User: The target is a pentatricopeptide repeat-containing protein from Sesamum.

Target sequence: MINQGLRPDVVTYNNLISGLCKMQRIQEAYNLFEKLESEGVRPDTITYNILIGYYCKAGLFEQAYALLDRGVASGLTPNTVTWHILVTNLLKRVTRRVEYRSDLN

Starting nanobody, numbered sequentially along the chain: EVQLVESGGGQVETGGSLRLSCQASGSTFSSYHMAWFRQRPGKEREFVATIFKNGGSTTYGSSVKGRFTISRDNAKSTVYLQMNSLKPEDTAVYYCYALGPRSSSWGQGTQVTVSS

The two are predicted to dock like this:
């Protein structure tokens, strides 16, 4: 609960969301993202990149895609960082599967 | 699942142009965001350009912005990369990438070689 008489801005929310994601509390991070919008604070590209990155790390590919679409529909243009986050996590997953199979052979 | 086949690679002199094509099959192309990546010798695969499924938004890597243009033709299930003012550092295998709601796919790559 914010008890300062000032409302948190997007930077504050991004830091909180990132902190929750780092603690592997992804659902709480998403809930905070939803609260941000309900309080009239517009998410920015950083907000979406944080969530997309951690959803990809958690294997929640469909949710990461849905977040990408949501950001684009809201008028945000995902940047090169957005694509690096998506591809880096997907490349790591493909490489990991190949390494598993090599280890078993 | 979507299958991707790149074409249009080859050898070109510095300052030249090439147009890459990526033909998609096996799924509804219009639901995919499309991108080009490249892998330069000794480097990891890097982002080049993207075009979103609505065909309106594009994003470019800083090293190619202003020289490369990505486009798509949903009727032909094809994405293109027009590469102008090519430099030796653009030498790479170029990969087409499709990001869909349930899966993603890579093409097998096409070699681009820019000679000095």
């Amino acid at each position: 609960m914010i008890n300062q008489g000032l409302r948190p801005d997007v930077v504050t929310y991004n830091n909180l969301i990132s902190g929750l994601c780092k603690m592997q509390r992804i659902q709480e991070a998403y809930n905070l993202f939803e609260k941000l919008e309900s309080e009239g604070v517009r998410p920015d590209t950083i907000t979406y990149n944080i969530l997309i990155g951690y959803y990809c790390k958690a294997g929640l590919f469909e949710q990461a895609y849905a977040l990408l679409d949501r950001g684009v529909a809201s008028g945000l243009t995902p940047n090169t960082v957005t694509w690096h986050i998506l591809v880096t996590n997907l490349l790591k997953r493909v490489t990991r599967r190949v390494e598993y199979r090599s280890d078993l052979n | 699942e979507v299958q991707l086949v790149e074409s249009g690679g080859g050898q070109v002199e510095t300052g030249g142009s090439l147009r890459l094509s990526c033909q998609a099959s096996g799924s509804t192309f219009s639901s995919y965001h499309m991108a080009w990546f490249r892998q330069r010798p000794g480097k990891e695969r890097e982002f080049v350009a993207t075009i979103f499924k609505n065909g309106g938004s594009t994003t470019y890597g800083s090293s190619v912005k202003g020289r490369f243009t990505i486009s798509r033709d949903n009727a032909k299930s094809t994405v293109y990369l027009q590469m102008n003012s090519l430099k030796p550092e653009d030498t790479a295998v170029y990969y087409c990438y499709a990001l869909g709601p349930r899966s993603s796919s890579w093409g097998q790559g096409t070699q681009v070689t820019v000679s000095s």

Model: All structures and binding outcomes here are computed predictions, not laboratory measurements.

User: What do F52M and K53R do in the binder's CDR2?

Model: The starting design has no reliable pose, so neither old residue has assignable contacts. The variant is a better predicted binder and becomes the reference. M52 rests on the target's V72, P78 and W83, while R53 forms a salt bridge with its D69. A flexible hydrophobic chain beside a charge pair plausibly anchors the loop, though their contributions cannot be separated.

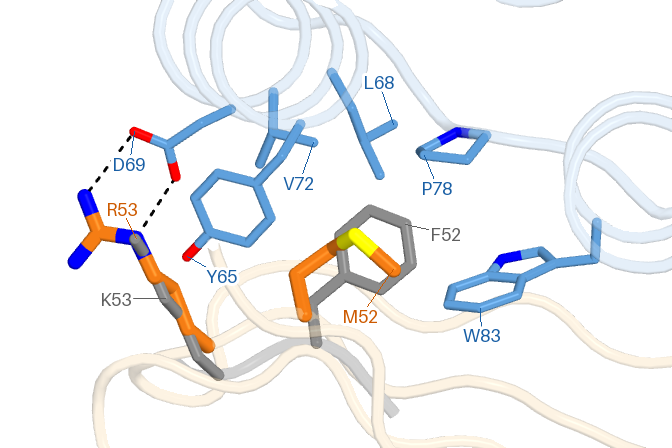
F52M and K53R near target D69, V72, P78 and W83, with old side chains gray, new ones orange and target residues blue. In every panel, a dashed line is a polar contact in that particular model; the text counts only contacts that most of the models share.

User: What about M52E with P101I in CDR3?

Model: M52 covers that hydrophobic patch, and P101 lies against the target's Y65. The pair is predicted to be strongly deleterious, leaving no dependable pose. Burying a charge or losing proline's rigidity could each be responsible.

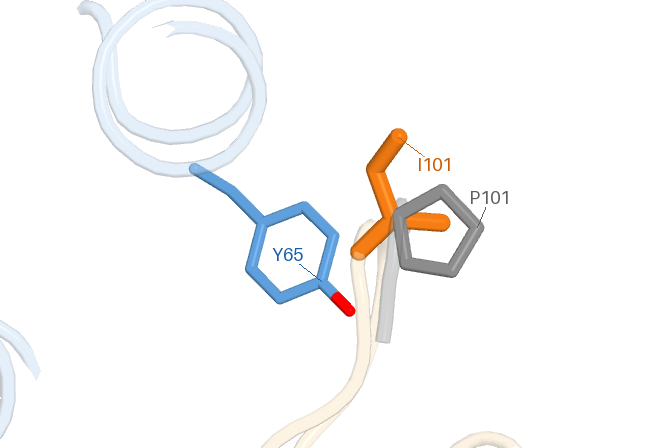
P101I beside target Y65.

User: And L99N in CDR3?

Model: L99 contacts the target's W83 and L86. This variant is a much poorer predicted binder, with no convincing placement. In this reference, the leucine's hydrophobic contact seems hard to spare.

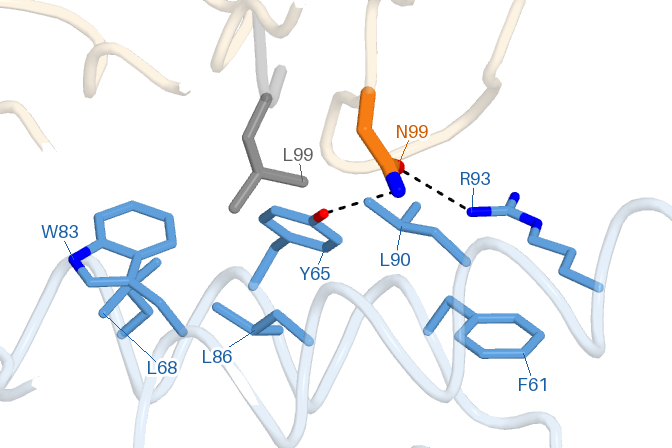
L99N near target W83, L86 and L90.

User: How does S104N in CDR3 fare?

Model: S104 only grazes the target's F61 and L90. The change is predicted to be neutral and is not kept. N104 does settle against L90, but a polar amide probably gains little from a leucine.

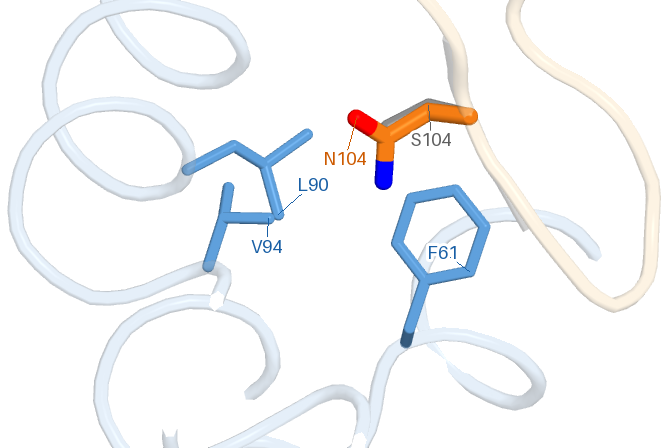
S104N near target F61, L90 and V94.

User: Suppose M52E is paired with S103R in CDR3?

Model: M52 sits on the target's V72, P78 and W83, and S103 brushes its F61. Predicted binding is far poorer, and the pose becomes uncertain. M52E is shared with the earlier pair, which casts suspicion on the charge without isolating it.

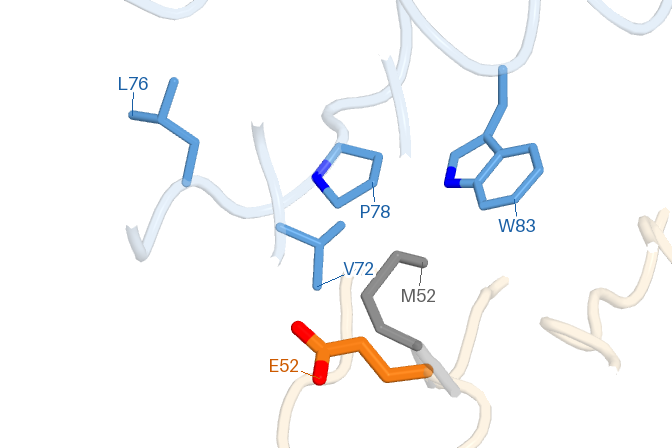
M52E among target V72, L76, P78 and W83.

User: What does R53L do?

Model: R53 pairs with the target's D69. Replacing it is predicted to be highly deleterious, and no trustworthy pose remains. Leucine cannot form a salt bridge, so that interaction likely helps position CDR2.

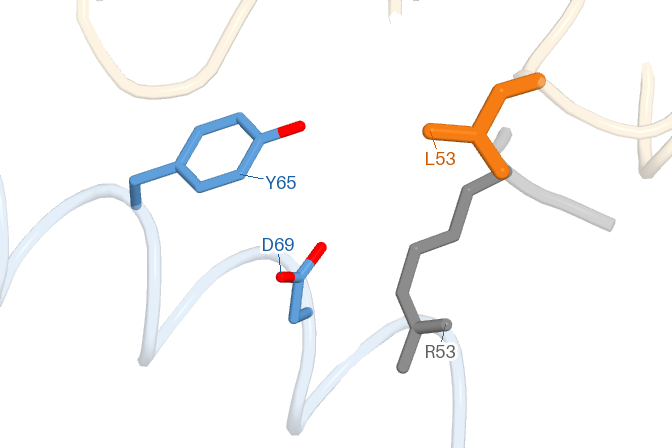
R53L near target Y65 and D69.

User: And T50G in CDR2?

Model: T50 lies against the target's W83 and hydrogen-bonds to it. The variant is a much better predicted binder and is the new reference. G50 hardly meets W83, but the binder's T59 gains contact with target T80 and W83, while its L99 leaves W83. Removing the side chain may give the large indole room to settle, outweighing the lost bond.

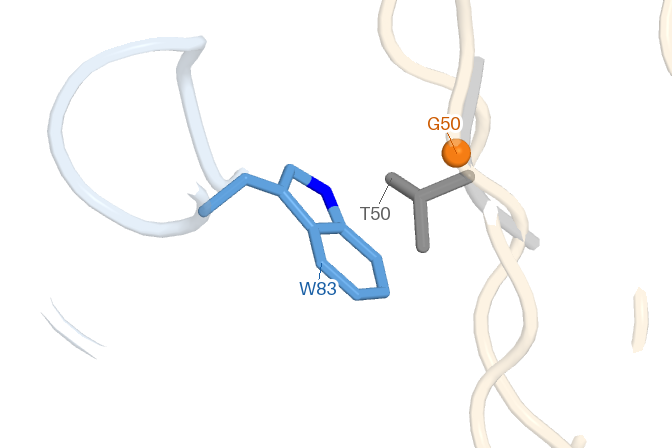
T50G beside target W83.

User: What happens with T59Q in CDR2 plus L99N?

Model: T59 hydrogen-bonds to the backbone of target P78 and touches N79, T80 and W83. L99 now contacts target L86 and L90. Together the changes are predicted to be beneficial, and both enter the reference. Q59 rests on P78 and hydrogen-bonds to W83, and N99 retains L86. In the binder's framework, F37 gains contact with W83, and F47 a backbone hydrogen bond to target H84.

L99N may be tolerable now because the leucine had already left W83, or because Q59 compensates. Neither change can be credited alone.

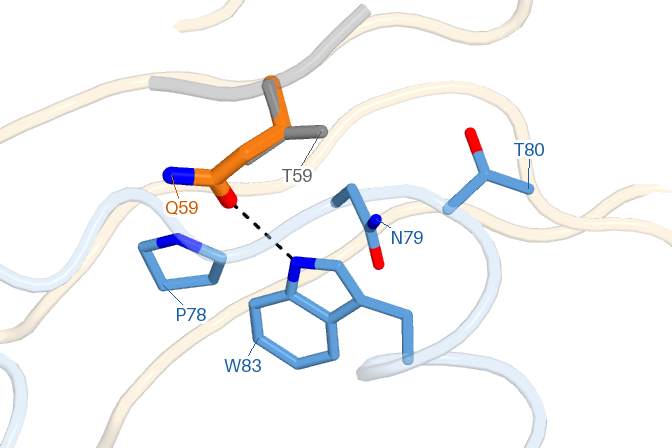
T59Q near target P78, N79, T80 and W83.

User: How about P101T?

Model: P101 sits against the target's Y65. Threonine makes this a far poorer predicted binder. It only skims target E62, Y65, A66 and D69. The binder's H33 gains a hydrogen bond to D69, but S31 and H33 both lose Y65, and F47 loses its bond to H84. Proline probably shapes the loop in a way that supports several other contacts.

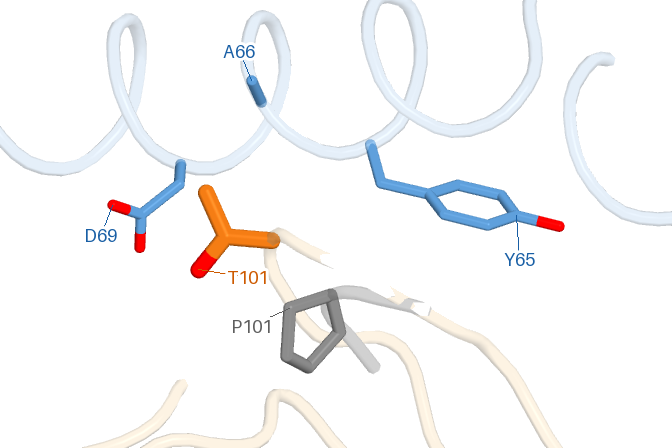
P101T near target Y65, A66 and D69.

User: What of Y97D and N99F in CDR3?

Model: Y97 contacts the target's W83 and V87, and N99 its L86. The combination is predicted to be strongly deleterious. The pose shifts, with D97 touching target L90 and forming a salt bridge to R93, and F99 meeting Y65, L86 and L90. The binder's H33, A35 and F37 all lose W83, and the new contacts apparently cannot replace that pocket.

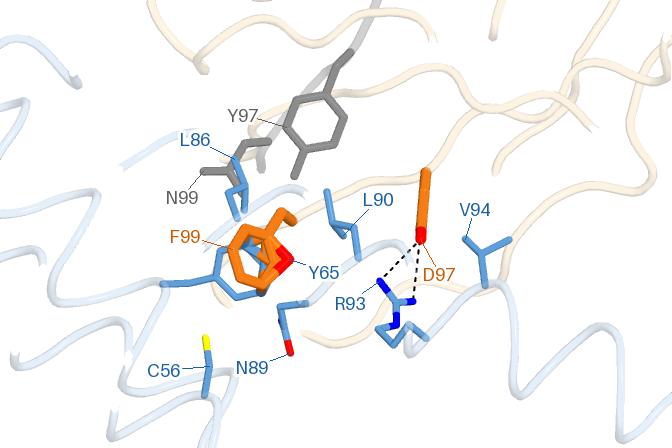
Y97D and N99F near target Y65, L86, L90 and R93.

User: And A35L in CDR1 with Y97H?

Model: Both old residues touch the target's W83, and Y97 also reaches V87. The result is a much poorer predicted binder. In a shifted pose, L35 contacts W83 and L90, H97 contacts L90, and the binder's H33 and F37 lose W83. Leucine may crowd the pocket, or histidine may be an inadequate substitute for the tyrosine wall.

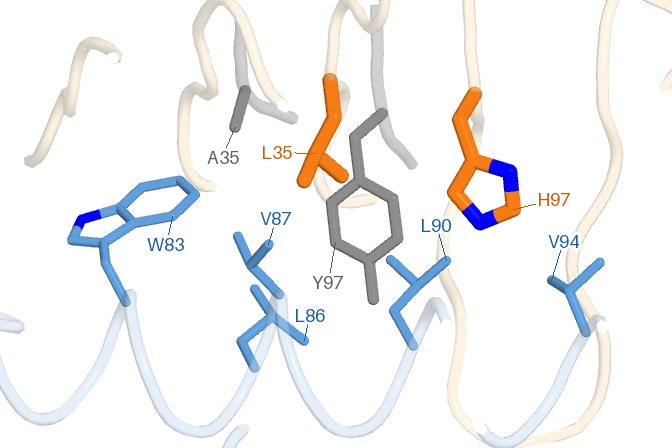
A35L and Y97H near target W83, V87 and L90.

User: What do H33Q in CDR1 and Q59F do?

Model: H33 spans the target's Y65, L68 and W83, while Q59 touches P78 and hydrogen-bonds to W83. These changes are predicted to be very deleterious, with no credible pose. Losing either the histidine ring or the glutamine's bond could explain it.

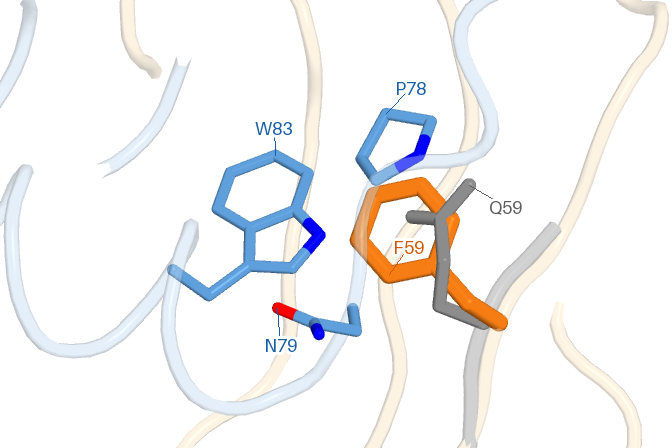
Q59F near target P78, N79 and W83.

User: How does G100S in CDR3 fare?

Model: G100 makes only faint contact with the target's Y65. The variant is a far poorer predicted binder and cannot be placed reliably. Contacts do not explain this, but the loop may depend on backbone angles that favor glycine.

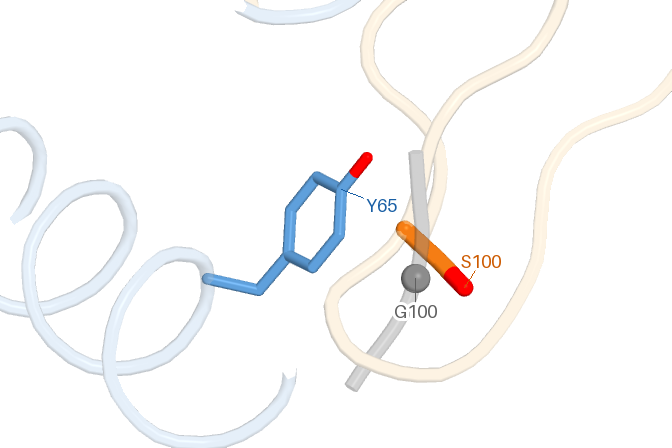
G100S beside target Y65.

User: What if Q59F comes with A35Y?

Model: A35 touches the target's W83, and Q59 bonds to it while resting on P78. The pair is predicted to be heavily deleterious. Y35 contacts W83 and L90, and F59 contacts T80 and W83, but the pose moves and the binder's H33 and F37 lose W83. The shift resembles the one in the A35L variant, suggesting crowding, although neither variant changes position 35 alone.

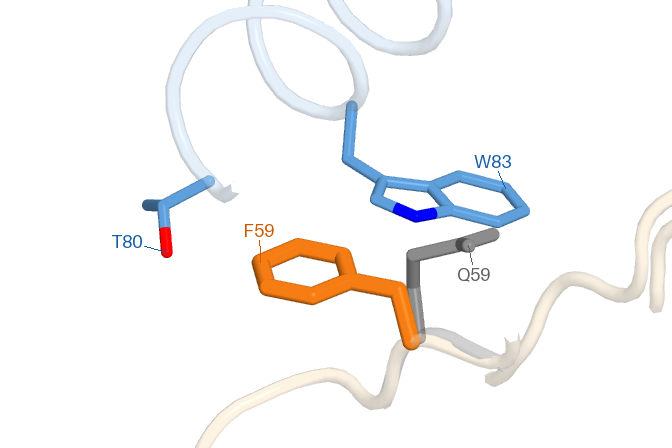
Q59F near target T80 and W83.

User: And Y97R with S104L?

Model: Y97 lies on the target's W83 and V87, while S104 just brushes L90. This is a much poorer predicted binder, lacking a dependable pose. Since position 104 tolerated asparagine earlier, a charge replacing the aromatic ring is the likelier cause, though leucine could contribute.

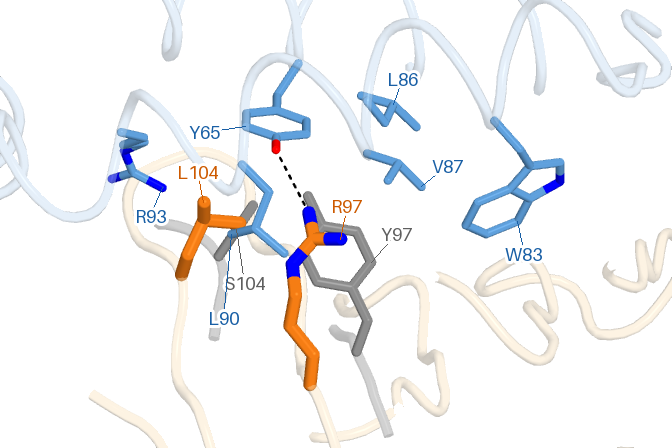
Y97R and S104L near target W83, V87, L90 and R93.

User: What does M52Y do?

Model: M52 fits against the target's V72, P78 and W83. Tyrosine is predicted to be strongly deleterious, and the placement becomes unreliable. With the starting phenylalanine also lacking a clear pose, this suggests that the patch suits a flexible hydrophobic chain more than a rigid ring.

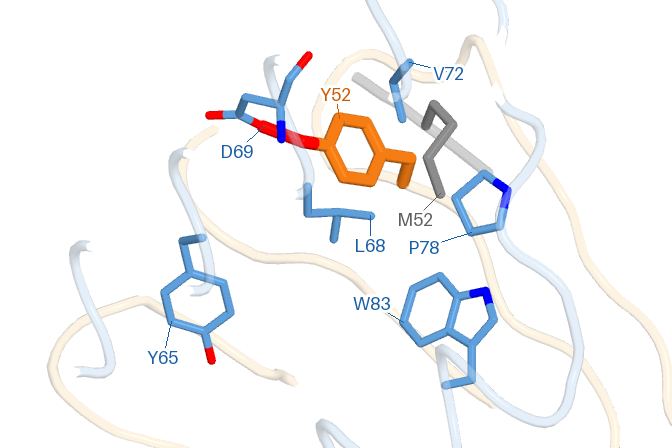
M52Y near target V72, P78 and W83.

User: How about Q59I with R102N in CDR3?

Model: Q59 contacts the target's P78 and bonds to W83, and R102 forms a salt bridge with its E62. The variant is a far poorer predicted binder, without a convincing pose. Isoleucine cannot make that hydrogen bond, nor asparagine that salt bridge, so either loss may matter.

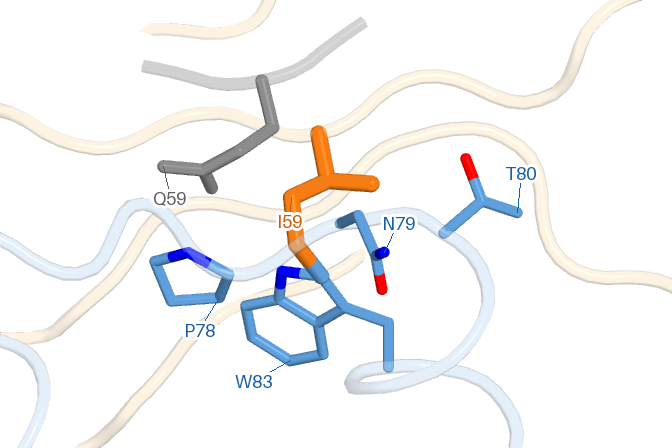
Q59I near target P78, N79, T80 and W83.

User: And G100T with R102H?

Model: G100 grazes the target's Y65, and R102 pairs with E62. Together they are predicted to be highly deleterious. T100 skims target Y65, L90 and R93, and H102 makes backbone hydrogen bonds with R93 and R97 in place of the salt bridge. The binder's F37 loses W83, F47 its bond to H84, and N99 its contact with L86. A reshaped CDR3 could account for this, through either change.

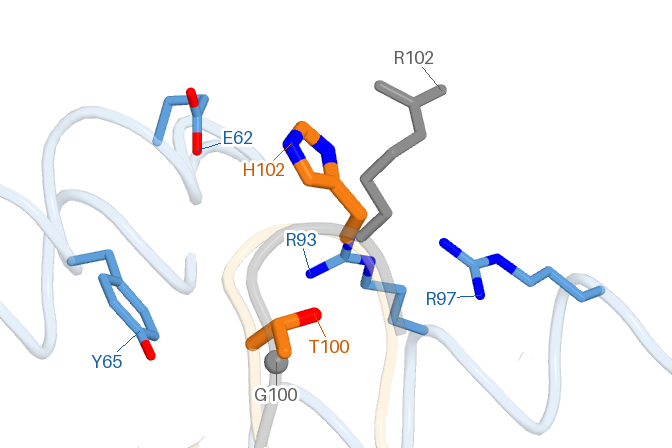
G100T and R102H near target E62, Y65, R93 and R97.

User: Which design comes out best, and what does this target want?

Model: The best carries T50G, F52M, K53R, T59Q and L99N. It is a far better predicted binder than the start, with a moderately confident interface.

Its sequence is: EVQLVESGGGQVETGGSLRLSCQASGSTFSSYHMAWFRQRPGKEREFVAGIMRNGGSTQYGSSVKGRFTISRDNAKSTVYLQMNSLKPEDTAVYYCYANGPRSSSWGQGTQVTVSS

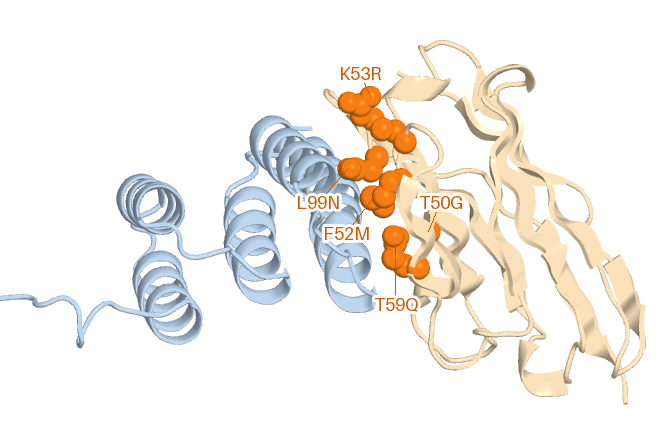
The final complex, with the target pale blue, the binder pale orange and side chains that differ from the start as orange spheres.

The predictions favor a pocket around the target's W83, lined by the binder's H33, A35, F37, F47, M52 and Y97, with a hydrogen bond from Q59. They favor glycine at 50 and, less certainly, a small residue at 35 and an aromatic at 97. Flexible, hydrophobic M52 suits the target's V72 and P78, while framework W106 covers its V87 and L90.

Around that core, the modelled interface pairs the binder's R53 with target D69 and R102 with E62, the evidence being firmer for R53. G100 and P101 appear to shape CDR3 against the target's Y65. Position 99 accepts asparagine alongside G50 and Q59, and position 104 seems less demanding.

The predictions argue against charges or added bulk in the pocket, removing either salt bridge, and altering the glycine-proline pair. New contacts elsewhere do not make up for a pose that loosens its hold on W83.